# Designing a nanobody against a VapC family toxin

The target is a type II toxin-antitoxin system VapC family toxin from Myxococcales.

Target sequence: MRLLLDTCALLWFVDDADQLSATARQQLADGDNEVFVSVASYWEIVIKYHKGRLELPCEPDEWFSAAVAEDALLDVEAPDITALHRLGSPGEHKDPFDRLLIATASRLDLAIVTSDVRFAPYGVKVVW

Starting nanobody, numbered sequentially along the chain: EVQLVESGGGLVQAGGSLRLSCVASGIIIARVGMAWYRQPPGNERDWVATIKKMSPDYADSVKGRFTVSRDNAKNTLYLQMNSLEPEDTATYYCWDKANEIWGQGTLVTVSS

Co-folded model of the target and the binder:
């Protein structure tokens, strides 16, 4: 299975936090699964960190680079402008970072690891 | 199937050192919470160390003497044990938090 972490799932995964569900832990541990992270999540983390809304044990760039390297994650650097266009009009879920993740998952046929029920109506596979 | 295989145990004199290995298959060790536990003869399993993404964590009784690490290329978890004491005598197990799987254990005996 090819998995894309949403921003909260990424934070919980790196911190080995209890908020990460048992199902998510098992899927992320499975050697047959590829685990992706998006620059959209990195950008969201940087913004929250500078606003004082997120604490990290080090600078965001060091934190993200370590997470990618230490946890054998595959990064996705650029969003697909065509996939963003095909996403259509925003419904009730207007968070631009979440919309970028949905577009990326649709383009690359990834399942999203997220606890947020609002991702499912966009037709992407969800793991939690 | 997930398997964890410990090795590197043996008999060592007090003050000595050993390095334990735990080879994993069926999981990617970099992506899981992994830990070392030990079971002294006739006692319960005690937590020794956990490898976290950014910083490992240790039981007070082993801080400064034991170091946990991993080699992602070999899918292997290590426990470097220095300044061993007779109280460190136990069967050492590695543990996979995600699947709740234990290894078979490796015996460490520290003589006076």
């Amino acid at each position: 299975m090819r998995l894309l972490l949403d921003t909260c799932a990424l934070l919980w995964f790196v911190d080995d936090a209890d908020q990460l569900s048992a199902t998510a832990r098992q899927q992320l541990a499975d050697g047959d699964n590829e685990v992706f992270v998006s620059v959209a999540s990195y950008w969201e983390i940087v913004i929250k960190y500078h606003k004082g809304r997120l604490e990290l044990p080090c600078e965001p760039d060091e934190w993200f680079s370590a997470a990618v390297a230490e946890d054998a994650l595959l990064d996705v650097e650029a969003p697909d402008i065509t996939a963003l266009h095909r996403l259509g009009s925003p419904g009730e879920h207007k968070d631009p970072f979440d919309r970028l993740l949905i577009a990326t998952a649709s383009r690359l046929d990834l399942a999203i690891v997220t606890s947020d029920v609002r991702f499912a109506p966009y037709g992407v596979k969800v793991v939690w | 199937e997930v398997q964890l295989v410990e090795s590197g145990g043996g008999l060592v004199q007090a003050g000595g050192s050993l390095r334990l290995s735990c080879v994993a298959s069926g999981i990617i060790i970099a992506r899981v919470g992994m830990a070392w536990y030990r079971q002294p003869p006739g006692n319960e399993r005690d937590w020794v160390a956990t490898i976290k993404k950014m910083s490992p964590d240790y039981a007070d009784s082993v801080k400064g003497r034991f170091t946990v690490s991993r080699d992602n290329a070999k899918n292997t978890l290590y426990l470097q044990m220095n300044s061993l004491e007779p109280e460190d005598t136990a069967t050492y197990y590695c543990w996979d938090k995600a699947n709740e799987i234990w290894g078979q254990g490796t015996l460490v005996t520290v003589s006076s």

All structures and effects on binding described here are computed predictions, not measurements.

## The binder's CDR1 and CDR3 loops

What does I27M+K97W do? In the binder, Ile27 of CDR1 rests against the target's Ala29, while Lys97 of CDR3 forms a salt bridge with the target's Asp16, near the like-charged Arg25.

Prediction: The candidate ranks far worse than the starting design, which remains the incumbent. It has no reliable docked position. Losing the salt bridge may matter, but the mutations cannot be judged separately.

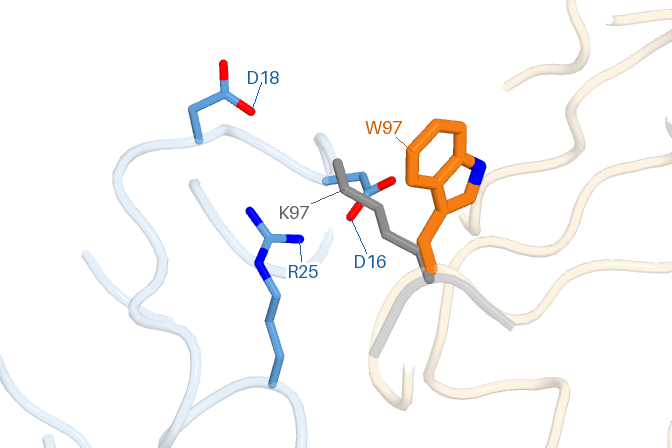
K97W overlaid on the earlier pose near target Asp16, Asp18 and Arg25, with the old side chain gray, the new one orange and target residues blue. Here and below, any dashes link polar atoms that lie close in one sampled model; the text goes by what most predictions agree on, which may be fewer bonds.

How does R31Q fare? The binder's Arg31, in CDR1, lies against the target's Phe13, Leu28 and Val35 and hydrogen-bonds to the backbone of Asn33 and Ala72.

Prediction: Far worse, with the binder's placement left uncertain. Glutamine can donate hydrogen bonds, but probably lacks the reach and charge this site favors.

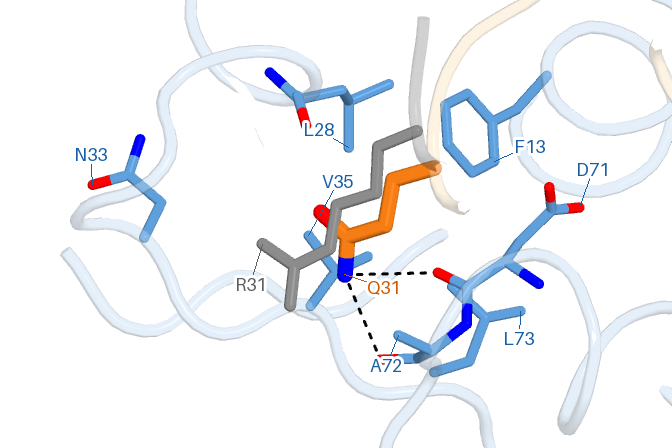
R31Q with target Phe13, Leu28, Asn33, Val35 and Ala72.

What about R31L, which puts a purely nonpolar side chain beside the target's Phe13, Leu28 and Val35?

Prediction: This also ranks far worse and yields no dependable complex. Leucine's side chain cannot hydrogen-bond to the target backbone, suggesting that nonpolar contact alone is insufficient.

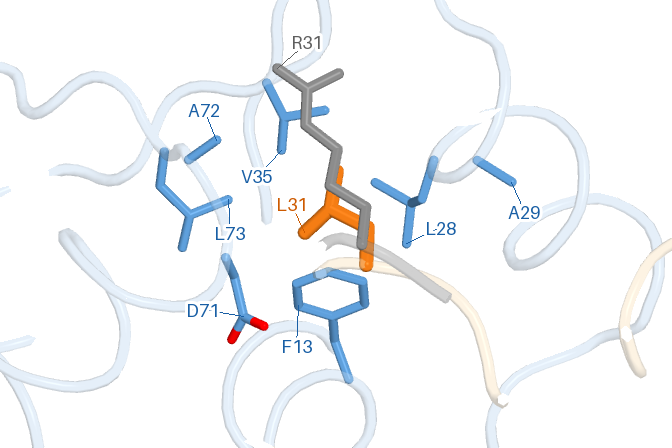
R31L overlaid on the earlier pose, with target Phe13, Leu28 and Val35.

What happens with I28N? The binder's Ile28, in CDR1, touches the target's Gly31 and shares a backbone-to-backbone hydrogen bond with Ala29.

Prediction: The candidate ranks better and becomes the incumbent. The backbone bond persists and the Gly31 contact goes. No new contact explains the gain, though a polar residue may suit this spot beside a target loop.

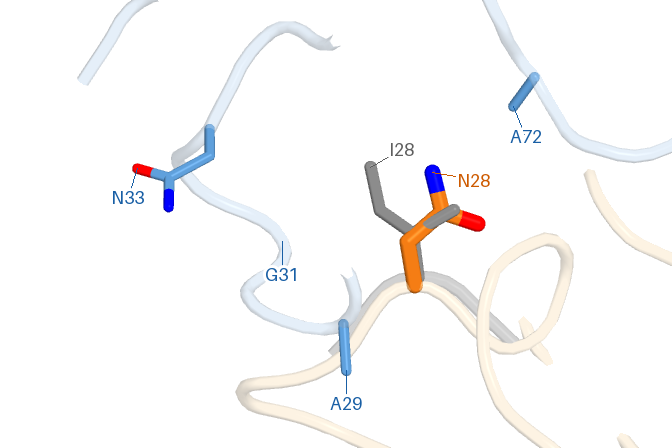
I28N with target Ala29, Gly31, Asn33 and Ala72.

Where does N99T lead? The binder's Asn99, in CDR3, only grazes the target's Gln26.

Prediction: It ranks worse than the incumbent. Thr99 makes no lasting contact with the target, perhaps because its short, branched side chain cannot reach Gln26.

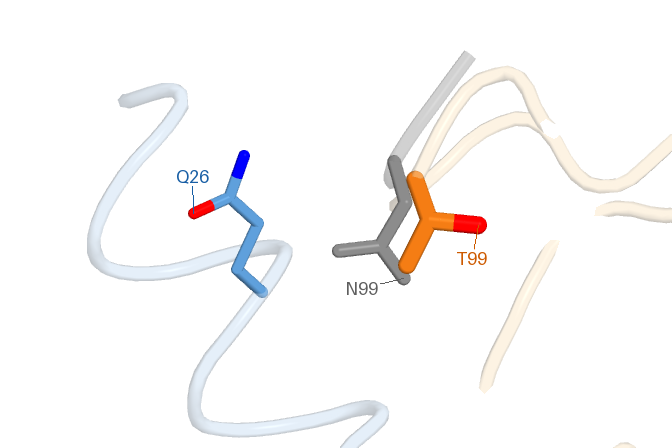
N99T with target Gln26.

How does R31K, which keeps the positive charge, compare? The incumbent's Arg31 contacts the target's Phe13 and Val35 and hydrogen-bonds to the backbone of Leu28 and Asn33.

Prediction: The ranking is far worse, and no convincing pose emerges. Charge alone seems inadequate: lysine lacks the flat guanidinium group that lets arginine bridge backbone oxygens.

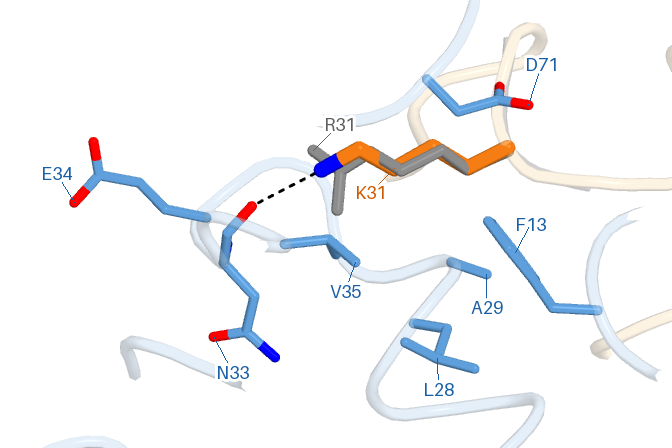
R31K with target Phe13, Leu28, Asn33 and Val35.

What comes of I27L+K97R? Both mutations preserve chemical class, at the binder's Ile27, against target Ala29, and Lys97, paired with target Asp16.

Prediction: The pair ranks far worse, without a trustworthy binding mode. Exact shape may matter at one or both positions, but neither mutation can be singled out.

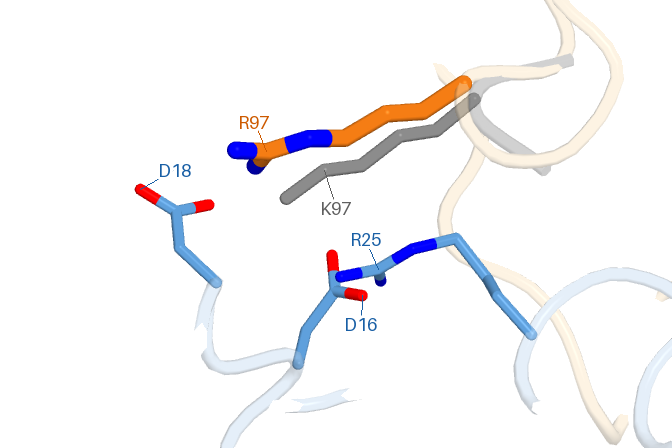
K97R overlaid on the earlier pose, near target Asp16, Asp18 and Arg25.

And R31A, which trims the binder side chain lying against the target's Phe13 and Val35 to a methyl group?

Prediction: Again the candidate ranks far worse and cannot be placed with confidence. Alanine probably leaves the site empty and the target's backbone oxygens unpartnered.

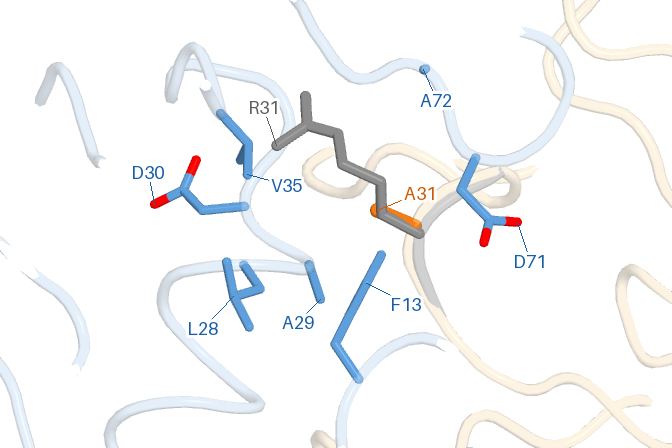
R31A overlaid on the earlier pose, with target Phe13, Leu28 and Val35.

## CDR3 and the target helix bearing Arg25 and Gln26

What is the effect of A98Q? The binder's Ala98 sits against the target's Arg25.

Prediction: It ranks far worse, with no well-defined complex. There may be too little room for a longer side chain so close to the helix.

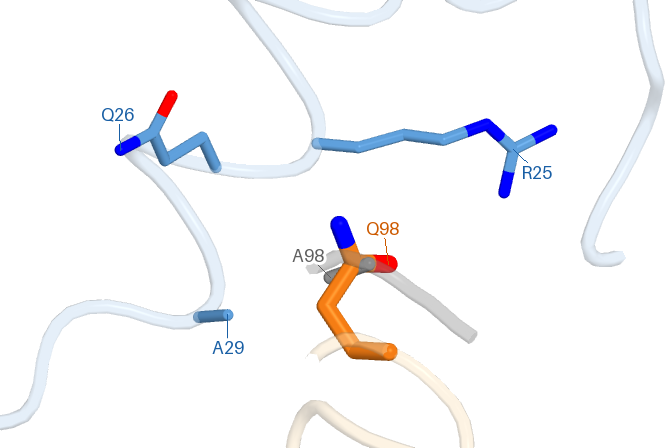
A98Q with target Arg25, Gln26 and Ala29.

How does N99F turn out, placing an aromatic ring where the binder's Asn99 brushes the target's Gln26?

Prediction: This candidate ranks better and takes over as incumbent, carrying I28N with it. Phe99 lies against Gln26, and the binder's Ala98 gains both contact and a backbone hydrogen bond with that residue. The broad ring plausibly helps seat CDR3 on the helix.

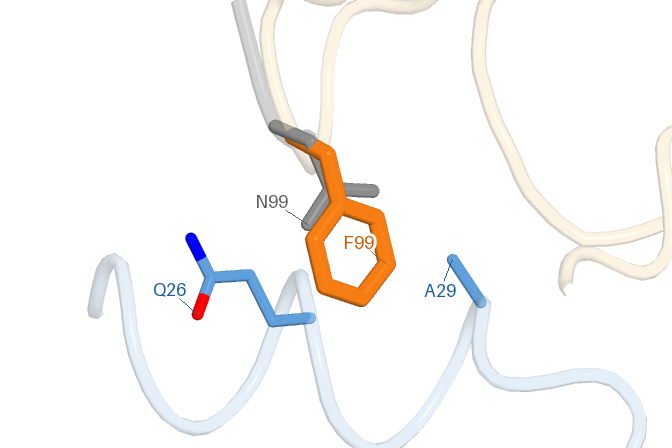
N99F with target Gln26 and Ala29.

What follows from N28V+A98Y? The binder's Asn28 shares a backbone bond with the target's Ala29, and Ala98 now contacts the target's Arg25 and Gln26.

Prediction: Together they rank far worse. Val28 keeps the backbone bond. Tyr98 touches the target's Arg25 and Ala29 and hydrogen-bonds to Asp16, but loses Gln26. The binder's Lys97 leaves target Arg25, and its Arg31 trades a bond to the backbone of target Asp30 for one to Asp71. Either mutation could be responsible.

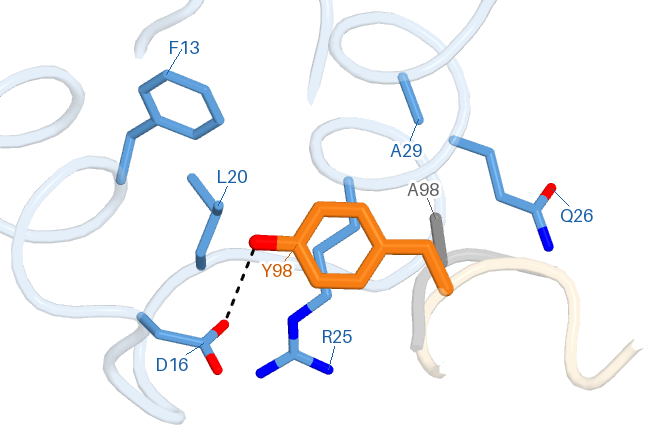
A98Y with target Asp16, Arg25, Gln26 and Ala29.

What about A98T, a modest enlargement of the binder residue facing the target's Arg25 and Gln26?

Prediction: The candidate ranks worse. Thr98 touches both and adds target Ala29, but the backbone bond to Gln26 disappears. The binder's Lys52 gains a salt bridge with target Asp16, while its Lys97 moves off target Arg25. Even a little extra bulk seems to shift the loop.

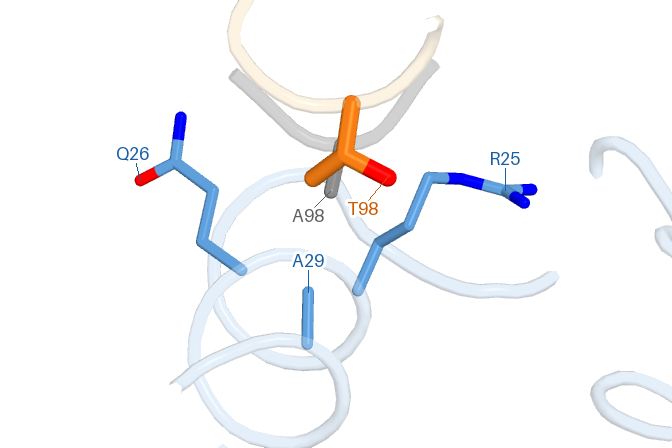
A98T with target Arg25, Gln26 and Ala29.

How does A98Y perform alone, replacing the binder's alanine beside the target's Arg25 and Gln26?

Prediction: It ranks far worse, so this mutation needs no help from N28V to do harm. Tyr98 again reaches the target's Asp16, Arg25 and Ala29 while losing Gln26, and the binder's Lys97 no longer rests on Arg25. The ring likely keeps CDR3 from lying close.

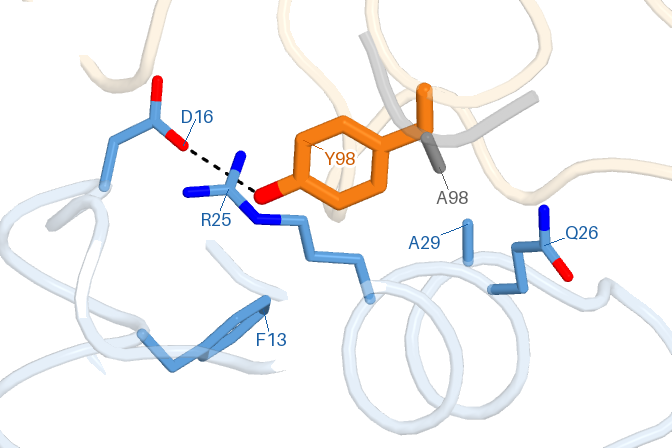
A98Y with target Phe13, Asp16, Arg25, Gln26 and Ala29.

## Charged side chains of CDR3 and CDR1

What does the charge reversal K97D bring? The binder's Lys97 engages the target's Asp16 through a salt bridge and a hydrogen bond to its backbone, and also lies against the positive Arg25.

Prediction: A far worse ranking, and no settled pose. Aspartate might complement Arg25, but it gives up the salt bridge and probably repels Asp16.

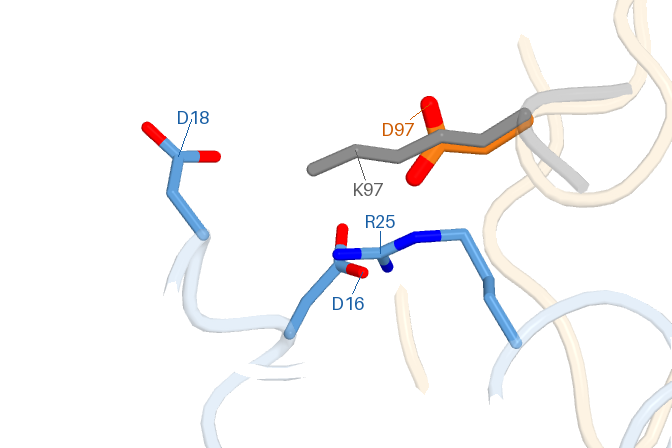
K97D overlaid on the earlier pose, near target Asp16, Asp18 and Arg25.

What happens with R31P? The incumbent's Arg31 touches the target's Phe13, Val35 and Asp71 and bonds to the backbone of Leu28, Asp30 and Asn33.

Prediction: Proline ranks far worse, leaving the docking unresolved. It cannot supply those hydrogen bonds and may also distort CDR1.

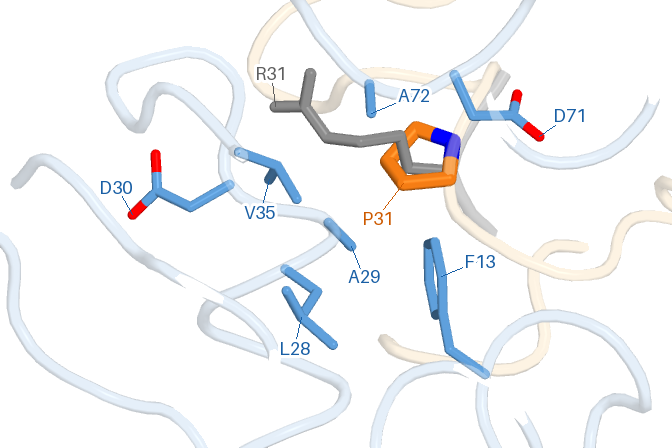
R31P with target Phe13, Leu28, Asp30, Val35 and Asp71.

How about K97L, which removes the binder's positive charge from between the target's Asp16 and Arg25?

Prediction: This too ranks far worse and gives no credible pose. Any relief from repulsion with Arg25 is apparently outweighed by losing the pairing with Asp16.

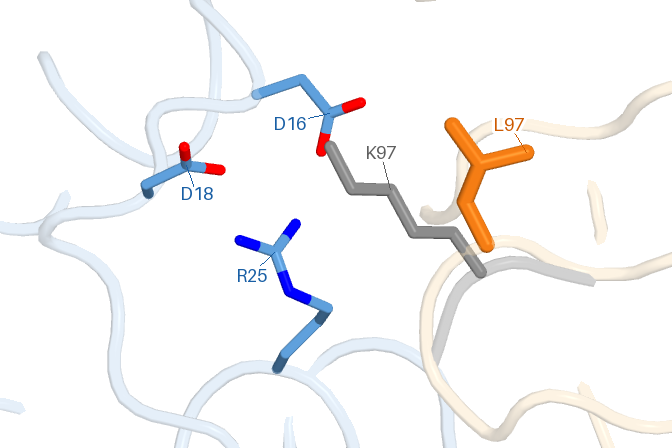
K97L overlaid on the earlier pose, near target Asp16, Asp18 and Arg25.

## CDR1 and CDR2 near the target's Val14, Asp16 and Ala29

What results from G33T+K53R? The binder's Gly33, in CDR1, has no consistent target contact, and its Lys53, in CDR2, now touches only the target's Val14.

Prediction: The pair ranks better and joins I28N and N99F in the incumbent. Thr33 hydrogen-bonds to the target's Asp16. Arg53 keeps Val14 and reaches the target's Asp71, restoring a salt bridge that Lys53 made in the starting design. Both suit these acidic partners, but their contributions cannot be separated.

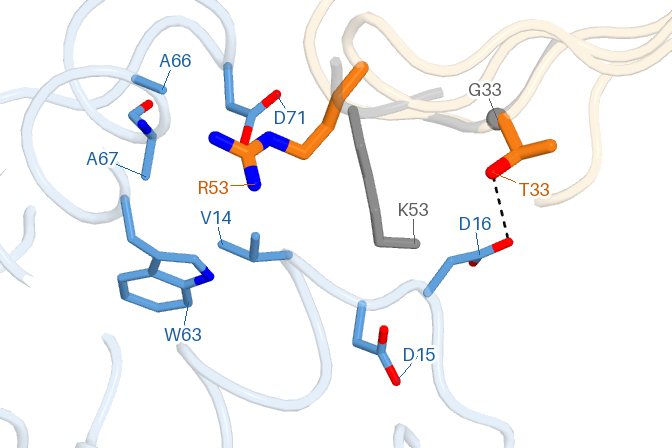
K53R and G33T with target Val14, Asp16 and Asp71.

What does V32F do? The binder's Val32, in CDR1, rests against the target's Ala29.

Prediction: It ranks far worse, although Phe32 touches the target's Phe13, Asp16, Leu20, Arg25, Leu28 and Ala29. The binder's Lys97 gains a bond to the backbone of target Asp16 but leaves Arg25, its Ile27 loses target Ala29, and its Arg31 loses the bond to target Asp30. The ring probably displaces its neighbors.

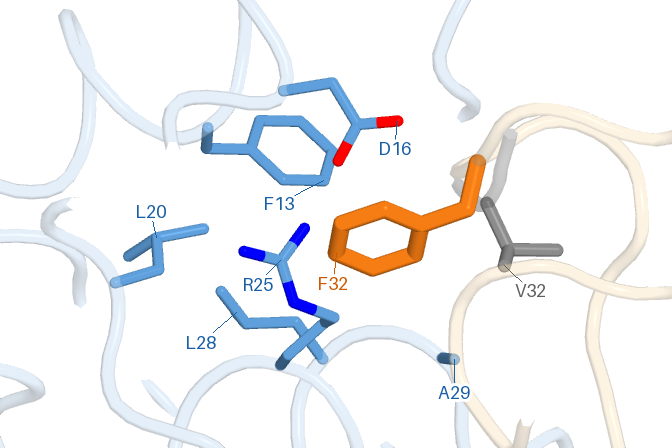
V32F with target Phe13, Asp16, Leu20, Arg25, Leu28 and Ala29.

And V32T, which puts a polar side chain of similar shape where the binder's valine meets the target's Ala29?

Prediction: The two rank about the same, so the incumbent stays. Thr32 only skims Ala29, and the binder's Ile27 loses that contact while its Phe99 gains it. Size appears to matter more than polarity here.

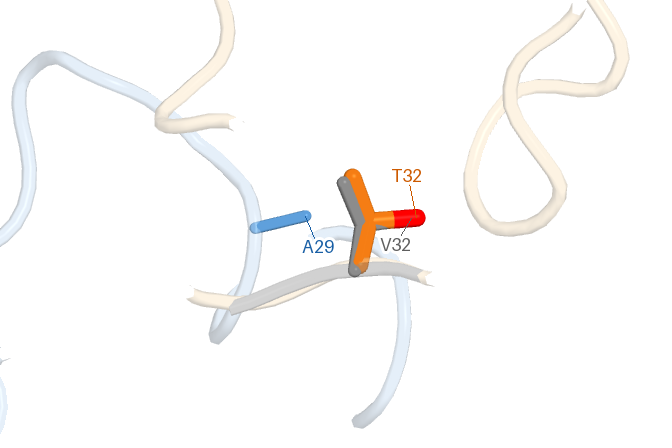
V32T with target Ala29.

## What this target wants from a binder

The best design carries I28N+G33T+K53R+N99F. It ranks far better than the start, and its interface is predicted with confidence.

Final sequence: EVQLVESGGGLVQAGGSLRLSCVASGINIARVTMAWYRQPPGNERDWVATIKRMSPDYADSVKGRFTVSRDNAKNTLYLQMNSLEPEDTATYYCWDKAFEIWGQGTLVTVSS

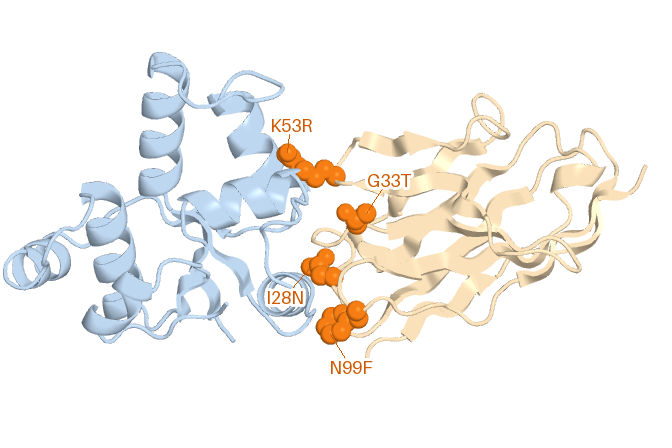
The final complex, with the target pale blue, the binder pale orange and side chains that differ from the start shown as orange spheres.

The predictions favor arginine at binder position 31, lying against the target's Phe13, Leu28, Val35 and Asp71 while hydrogen-bonding to nearby backbone. No replacement tried comes close, even lysine. They also favor lysine at binder position 97, paired with target Asp16 despite the nearby Arg25.

Along the target's helix, the preferred binder residues are a small alanine at 98, a phenylalanine at 99 against Gln26, and a valine-sized side chain at 32 by Ala29. CDR1 makes backbone bonds to the target's Ala29 and Gly31, with asparagine preferred over isoleucine at binder position 28. The binder's Thr33 and Arg53 are favored as a pair, meeting the target's Asp16 and Asp71. Its Ile27 is never varied alone, so that position's needs remain uncertain.

The predictions argue against replacing the binder's Arg31, removing the positive charge at 97, or enlarging 32 or 98. Extra contacts do not appear to help when they disturb those already in place.